# Tuning a minibinder against a deazaflavin-dependent oxidoreductase

The target is a nitroreductase family deazaflavin-dependent oxidoreductase from *Amycolatopsis*: MIFLTTTGARTGKKHRVTLGALDIDGRLVVVASAMGSPKHPAWYHNLRHNPLVTVETEAETFEAEAVLPPDRDELFAAVVEREPGFADYQARTTRVLPVVELRRLDG

The starting binder has 65 residues: QSLIEEFLRLALNVEDEDDVEQALSVGGVILMERKVFFDFPGMSNSERIRKLYSFFEELYEEENQ

Modelled complex:
Amino acid sequence: MIFLTTTGARTGKKHRVTLGALDIDGRLVVVASAMGSPKHPAWYHNLRHNPLVTVETEAETFEAEAVLPPDRDELFAAVVEREPGFADYQARTTRVLPVVELRRLDG
Amino acid sequence: QSLIEEFLRLALNVEDEDDVEQALSVGGVILMERKVFFDFPGMSNSERIRKLYSFFEELYEEENQ
């Protein structure tokens, strides 16, 4: 579990959301599944506009760049192996669930 | 469990779309951690929150007997 803070695309308002996150071979990954709803969640739209996000874990808080990795399909398959429910969420919608990698920014 | 308590509080205090998103996101984390799958066919976000609220309230009561 993490808290992800994004910046509202039009307002500049900070939005803090609680998300399930997975570590896939050292890569921190979240899926914009919204439990298979037909629309992308607002936090996904926000990070597409401004990819600079804040990540809070149990151990630390850090700044990250949110990226859409070119190996999305492989990452999603790895997510499903860990958490099969994401395959159910994908089946409930026609939208392709975005997979977002959160890359820690170096100082 | 503090995450279930957080969901129950959020669900009772929804005022805007950001509140809806946060409540459903917390609910989704609980479902993932508990390995529980809910089917929400044709449900609005308000209906999803109500369905999750009933389930999580019952689960909370069972765990705190």

The site includes a target strand (H15 to L19), a loop around M35, and helical patches at A42 and W43 and from G85 to R92. The binder's second helix lies against the strand and reaches target M35, A42 and W43, while the following loop meets the target between E83 and R92.

All structures and outcomes here are computed by a predictive model, not measured, and real binding may differ.

## 1. F37M, F38V, L52V

In the binder's loop, F37 rests on target P84 and G85, and the F38 backbone hydrogen-bonds to target R92. L52, in helix 3, grazes target M35. The variant is computed to be strongly unfavorable, with no reliable binding mode. All three side chains shrink, so lost packing is a plausible cause.

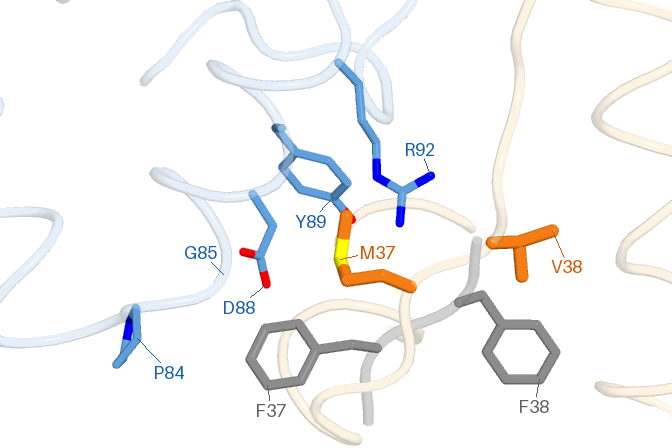
F37M and F38V near target P84, G85 and R92, with old side chains gray, new ones orange and target residues blue. In every panel, a dashed line is a polar contact in that particular model; the text counts only contacts that most of the models share.

## 2. G28V, E33Y, L52M

Binder G28 and L52 lightly contact target M35, and E33 brushes target M1. These mutations are expected to reduce affinity greatly. The model cannot place the binder with confidence, perhaps because the added bulk disturbs helix 2.

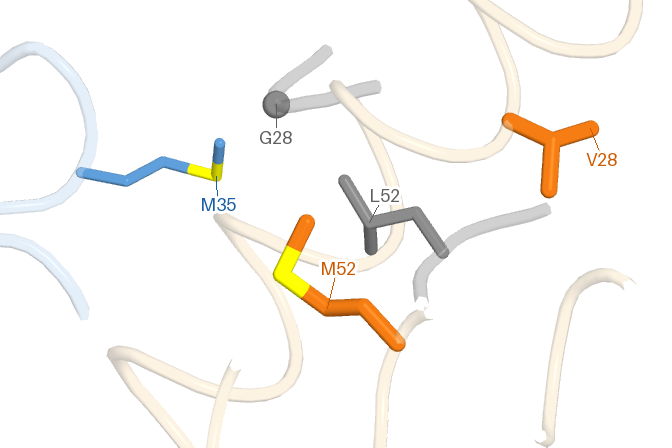
G28V and L52M beside target M35, overlaid on the earlier pose.

## 3. L24M, E33F, D39Y

Binder L24 lies against target M35, while E33 and D39 skim target M1 and R92, respectively. The result is computed to be highly unfavorable. No dependable complex emerges, so contacts cannot explain the loss.

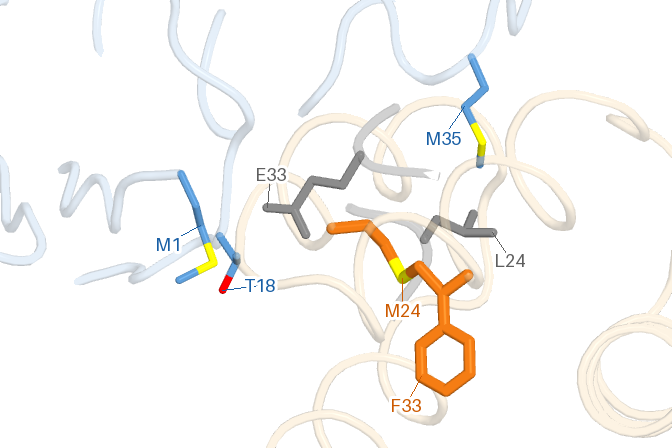
L24M and E33F near target M1, T18 and M35, overlaid on the earlier pose.

## 4. F37M, E61K, E62R

Binder F37 sits on target P84 and G85, whereas E61 and E62, in helix 3, make no lasting target contact. This set is expected to enhance affinity and becomes the current lead. Binder M37 now lies along target G85, D88 and Y89, while K61 and R62 stay off the interface. Flexible methionine may fit this helix better than a rigid ring, although the charge reversals could contribute. F37M also appears in variant 1, so its companions matter.

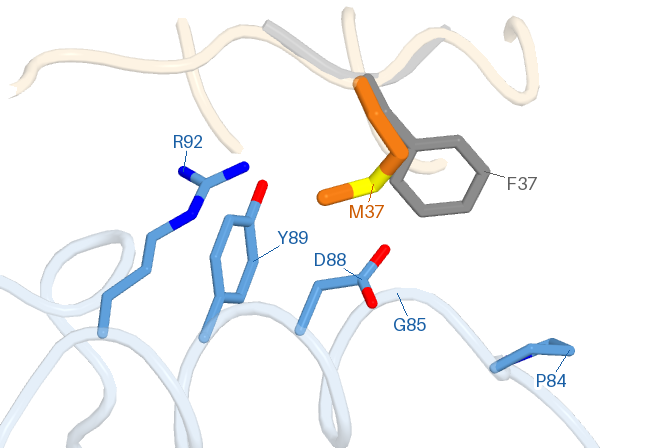
F37M among target P84, G85, D88 and Y89.

## 5. S25N, L31I, F40L

Binder S25 grazes target V17 to L19, L31 brushes target M35 and Y89, and F40 leans on target M35. Against the current lead, the variant is computed to be very unfavorable. L40 leaves target M35 and gains a backbone bond to target R92, while binder D18, E21 and Q22 lose hydrogen bonds. The larger N25 may unsettle helix 2.

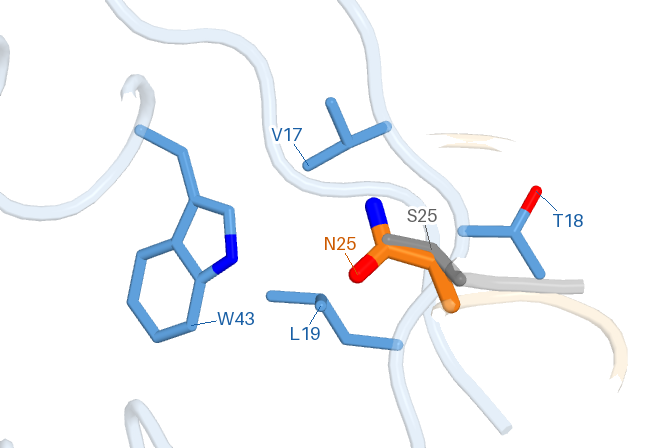
S25N facing target V17, T18, L19 and W43.

## 6. L3D, D18N, F38L

Binder L3, in helix 1, contacts target M1. D18 hydrogen-bonds to target H15, and the F38 backbone to target R92. Changing them is expected to reduce affinity sharply. Both bonds survive, but D3 scarcely reaches target M1, and binder M32 leaves target G20. Weaker nonpolar packing may contribute.

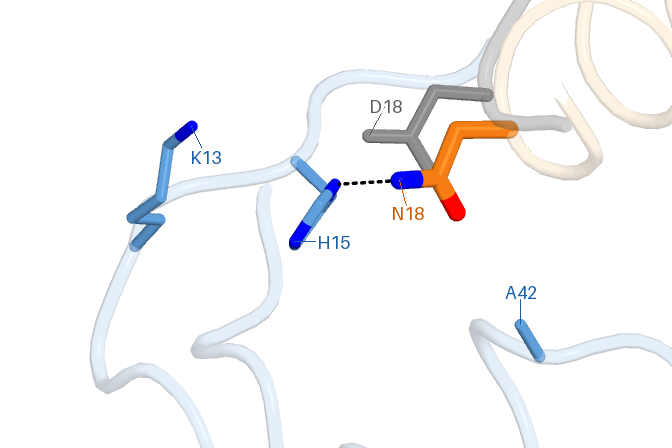
D18N near target K13, H15 and A42.

## 7. G27A, G28E, F38I

In binder helix 2, G27 has no steady partner and G28 just reaches target M35. The F38 backbone bonds to target R92. The combination is computed to be favorable, and all three mutations join the current lead. E28 hydrogen-bonds to target S33 and the M35 backbone and packs against target M35 and Y89, while I38 keeps the backbone bond. Glutamate probably fills unused space, and replacing glycines may steady the helix, but no mutation is tested alone.

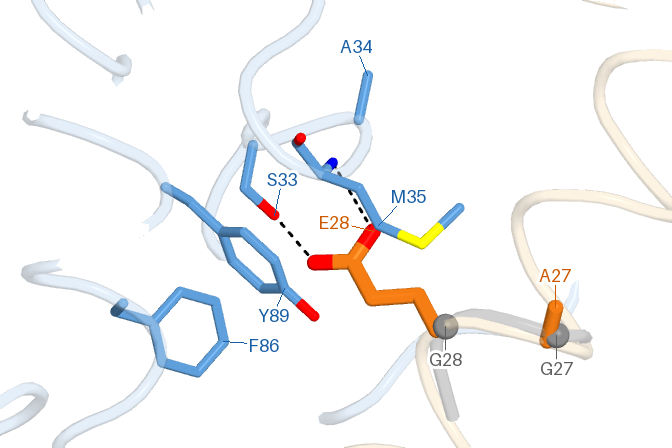
G28E and G27A with target S33, M35 and Y89.

## 8. Q22I, M37H, D39Y

Binder Q22 rests on target V17 and hydrogen-bonds to target T18. M37 covers target G85, D88 and Y89, and D39 skims target R92. The variant is expected to reduce affinity substantially. H37 and Y39 engage target D88, but I22 loses the strand, and binder D18, E21 and V26 also shed contacts. Isoleucine's side chain cannot hydrogen-bond, which likely loosens helix 2.

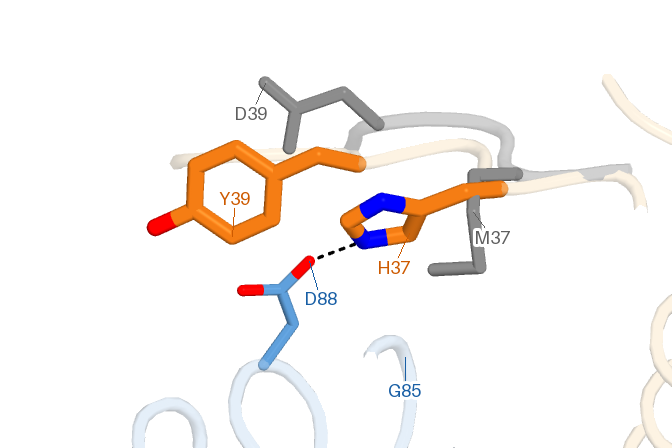
M37H and D39Y near target G85 and D88, with the old binder overlaid on the new pose.

## 9. L3M, E21R, E28K

Binder L3 touches target M1, E21 bonds to the backbone of target A42 and W43, and E28 to target S33 and M35. This trio is computed to be severely unfavorable, leaving no trustworthy pose. Both glutamates probably accept hydrogen bonds, a role that arginine and lysine side chains cannot fill.

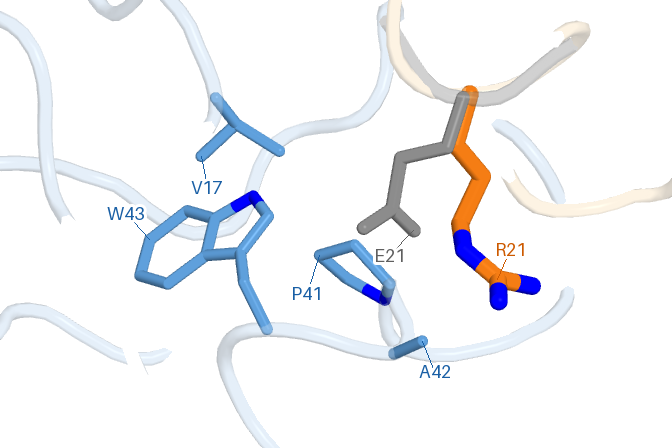
E21R near target P41, A42 and W43, overlaid on the earlier pose.

## 10. D18I, K35G, I38V

Binder D18 bonds to target H15, K35 forms a salt bridge with target E83, and the I38 backbone bonds to target R92. Together the mutations are expected to reduce affinity markedly. V38 keeps its bond, but I18 only grazes target H15 and A42, and G35 loses contact. Removing these polar links plausibly outweighs the contacts gained elsewhere.

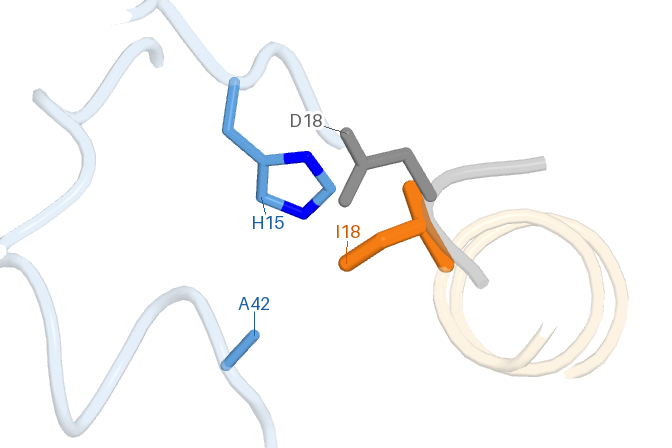
D18I beside target H15 and A42.

## 11. V26I, E28V, M32Q

Along binder helix 2, V26 meets target T18, E28 bonds to target S33 and M35, and M32 nestles against target G20, E83 and F86. The outcome is computed to be strongly unfavorable. I26 and V28 preserve packing, but the glutamate's hydrogen bonds vanish and Q32 misses target G20. Packing alone may be insufficient at position 28.

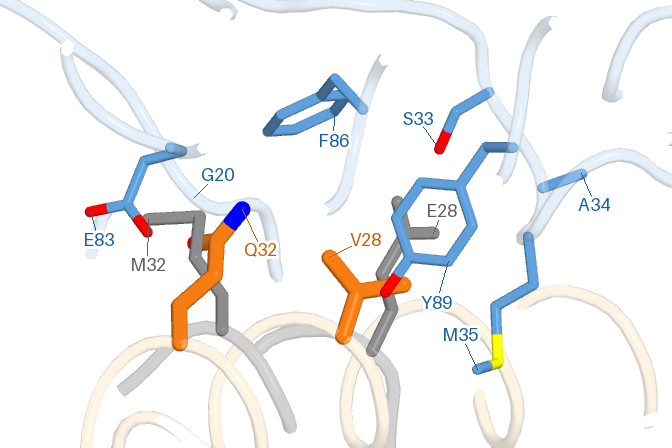
E28V and M32Q with target G20, S33, M35 and F86.

## 12. L3M, E33L, I38V

Binder L3 rests on target M1, which E33 brushes, and the I38 backbone bonds to target R92. This variant is expected to reduce affinity greatly. Its placement is uncertain, and the old contacts offer no clear explanation.

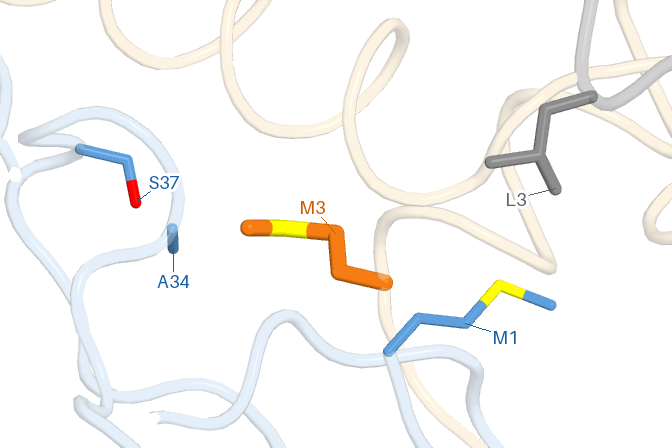
L3M with target M1, A34 and S37, overlaid on the earlier pose.

## 13. M32T, E33D, I38W

Binder M32 contacts target G20, E83 and F86, E33 grazes target M1, and the I38 backbone holds target R92. The mutations are computed to be highly unfavorable. T32 gains a hydrogen bond to target Y89 but loses target G20, D33 disengages, and W38 retains its bond. Binder V29 and F40 also lose packing, suggesting a poorer nonpolar fit.

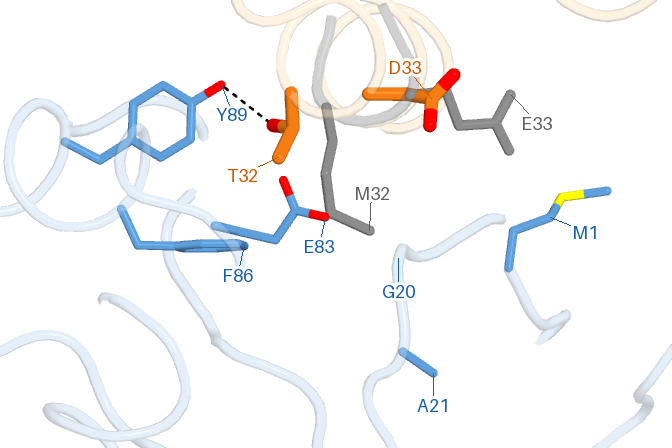
M32T and E33D near target M1, G20, F86 and Y89.

## 14. E21D, L24E, S25V

Binder E21 bonds to target A42 and W43, L24 lies on target M35, and S25 skims target T18 and L19. The set is expected to reduce affinity steeply, and no convincing complex forms. Aspartate's shorter reach and a charge beside nonpolar target M35 are both possible causes.

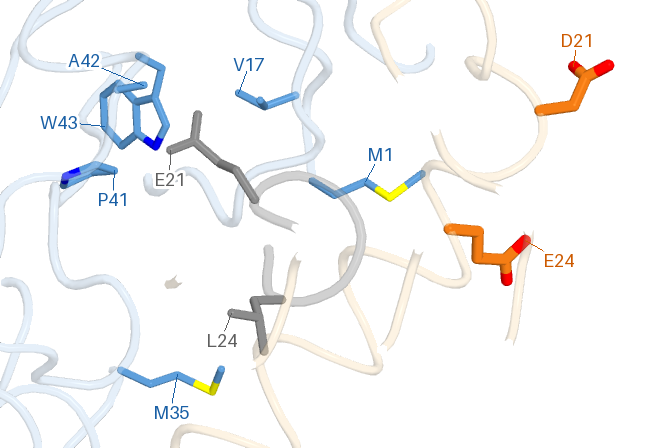
E21D and L24E near target M35, A42 and W43, overlaid on the earlier pose.

## 15. L3E, E21D, I38V

Binder L3 meets target M1, E21 grips target P41 to W43, and the I38 backbone bonds to target R92. This combination is computed to be very unfavorable. E3 and V38 keep those contacts, but D21 loses target W43, and binder D18 and Q22 lose their hydrogen bonds to the strand. Side-chain length at position 21 therefore appears to matter.

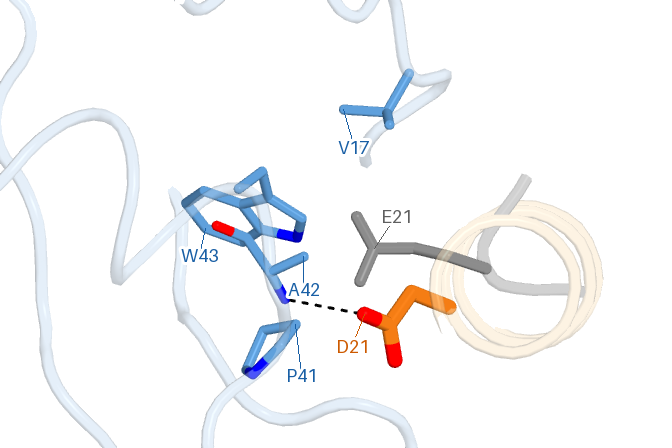
E21D with target V17, P41, A42 and W43.

## 16. V26L, V29I, M37S

Binder V26 touches target T18, V29 covers target M1, T18 and L19, and M37 spans target G85, D88 and Y89. The variant is expected to reduce affinity, though less severely than earlier setbacks. L26 and I29 retain their partners, with I29 adding target G20, but binder S37 merely brushes target D88. Serine is probably too small to replace methionine's packing.

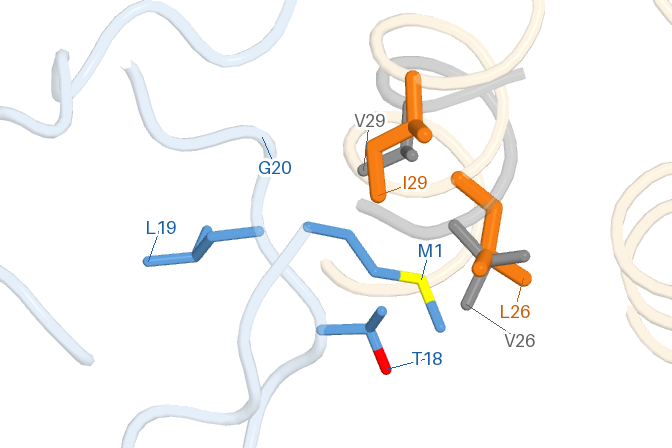
V29I and V26L against target M1, T18, L19 and G20.

## 17. E21K, F40R, R48E

Binder E21 bonds to target A42 and W43, F40 leans on target M35, and R48, in helix 3, grazes the loop around that methionine. The result is computed to be strongly unfavorable. K21 shifts to target A34, H40 and P41, and E48 only brushes target R92. R40 contacts target M35 and R92, bringing two positive charges together. Repulsion and lost anchoring of helix 2 may both contribute.

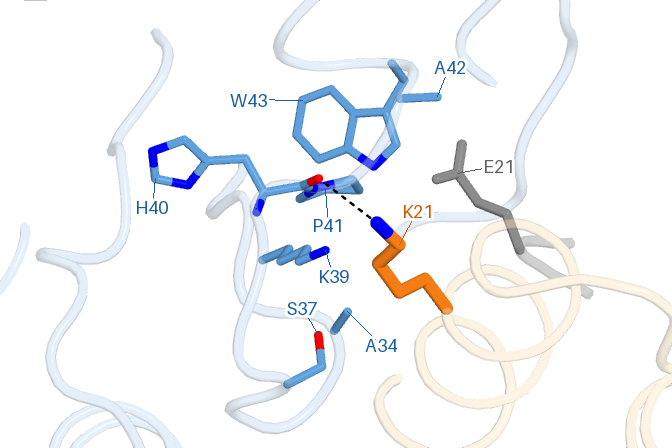
E21K among target A34, H40, P41, A42 and W43.

## What this target wants from a binder

The best design is variant 7, carrying G27A, G28E, F37M, F38I, E61K and E62R, which together are expected to enhance affinity greatly over the start: QSLIEEFLRLALNVEDEDDVEQALSVAEVILMERKVMIDFPGMSNSERIRKLYSFFEELYKRENQ

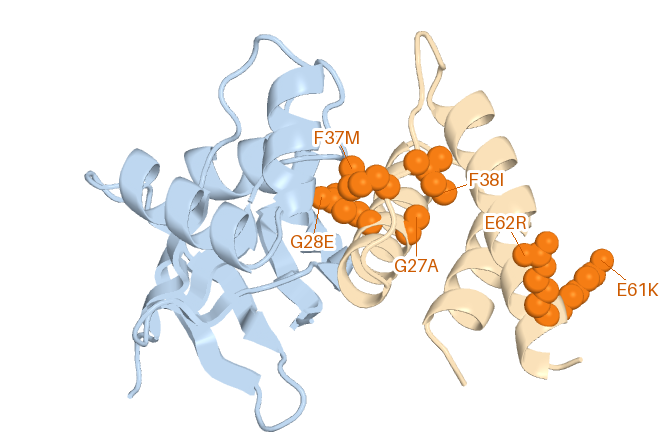
The final complex, with the target pale blue, the binder pale orange and the mutated side chains as orange spheres.

The predictions favor a second helix anchored by polar side chains: D18 at target H15, Q22 at target T18, E21 at the backbone of target A42 and W43, and E28 at target S33 and M35. Nonpolar residues complete the fit, with binder L24 and F40 on target M35, V26 and V29 on the strand, L3 on target M1, and M32 between target G20 and F86. In the binder's loop, the model prefers K35 paired with target E83, a long nonpolar M37 reaching target Y89, and I38 offering its backbone to target R92.

Because mutations always come in groups, advice on single positions is an inference. The predictions argue against shortening binder E21, making position 21 or 28 positive, replacing the polar anchors with hydrophobic residues, or putting polar residues at 32 and 37. In these variants, new contacts elsewhere do not make up for losing the hydrogen bonds of helix 2.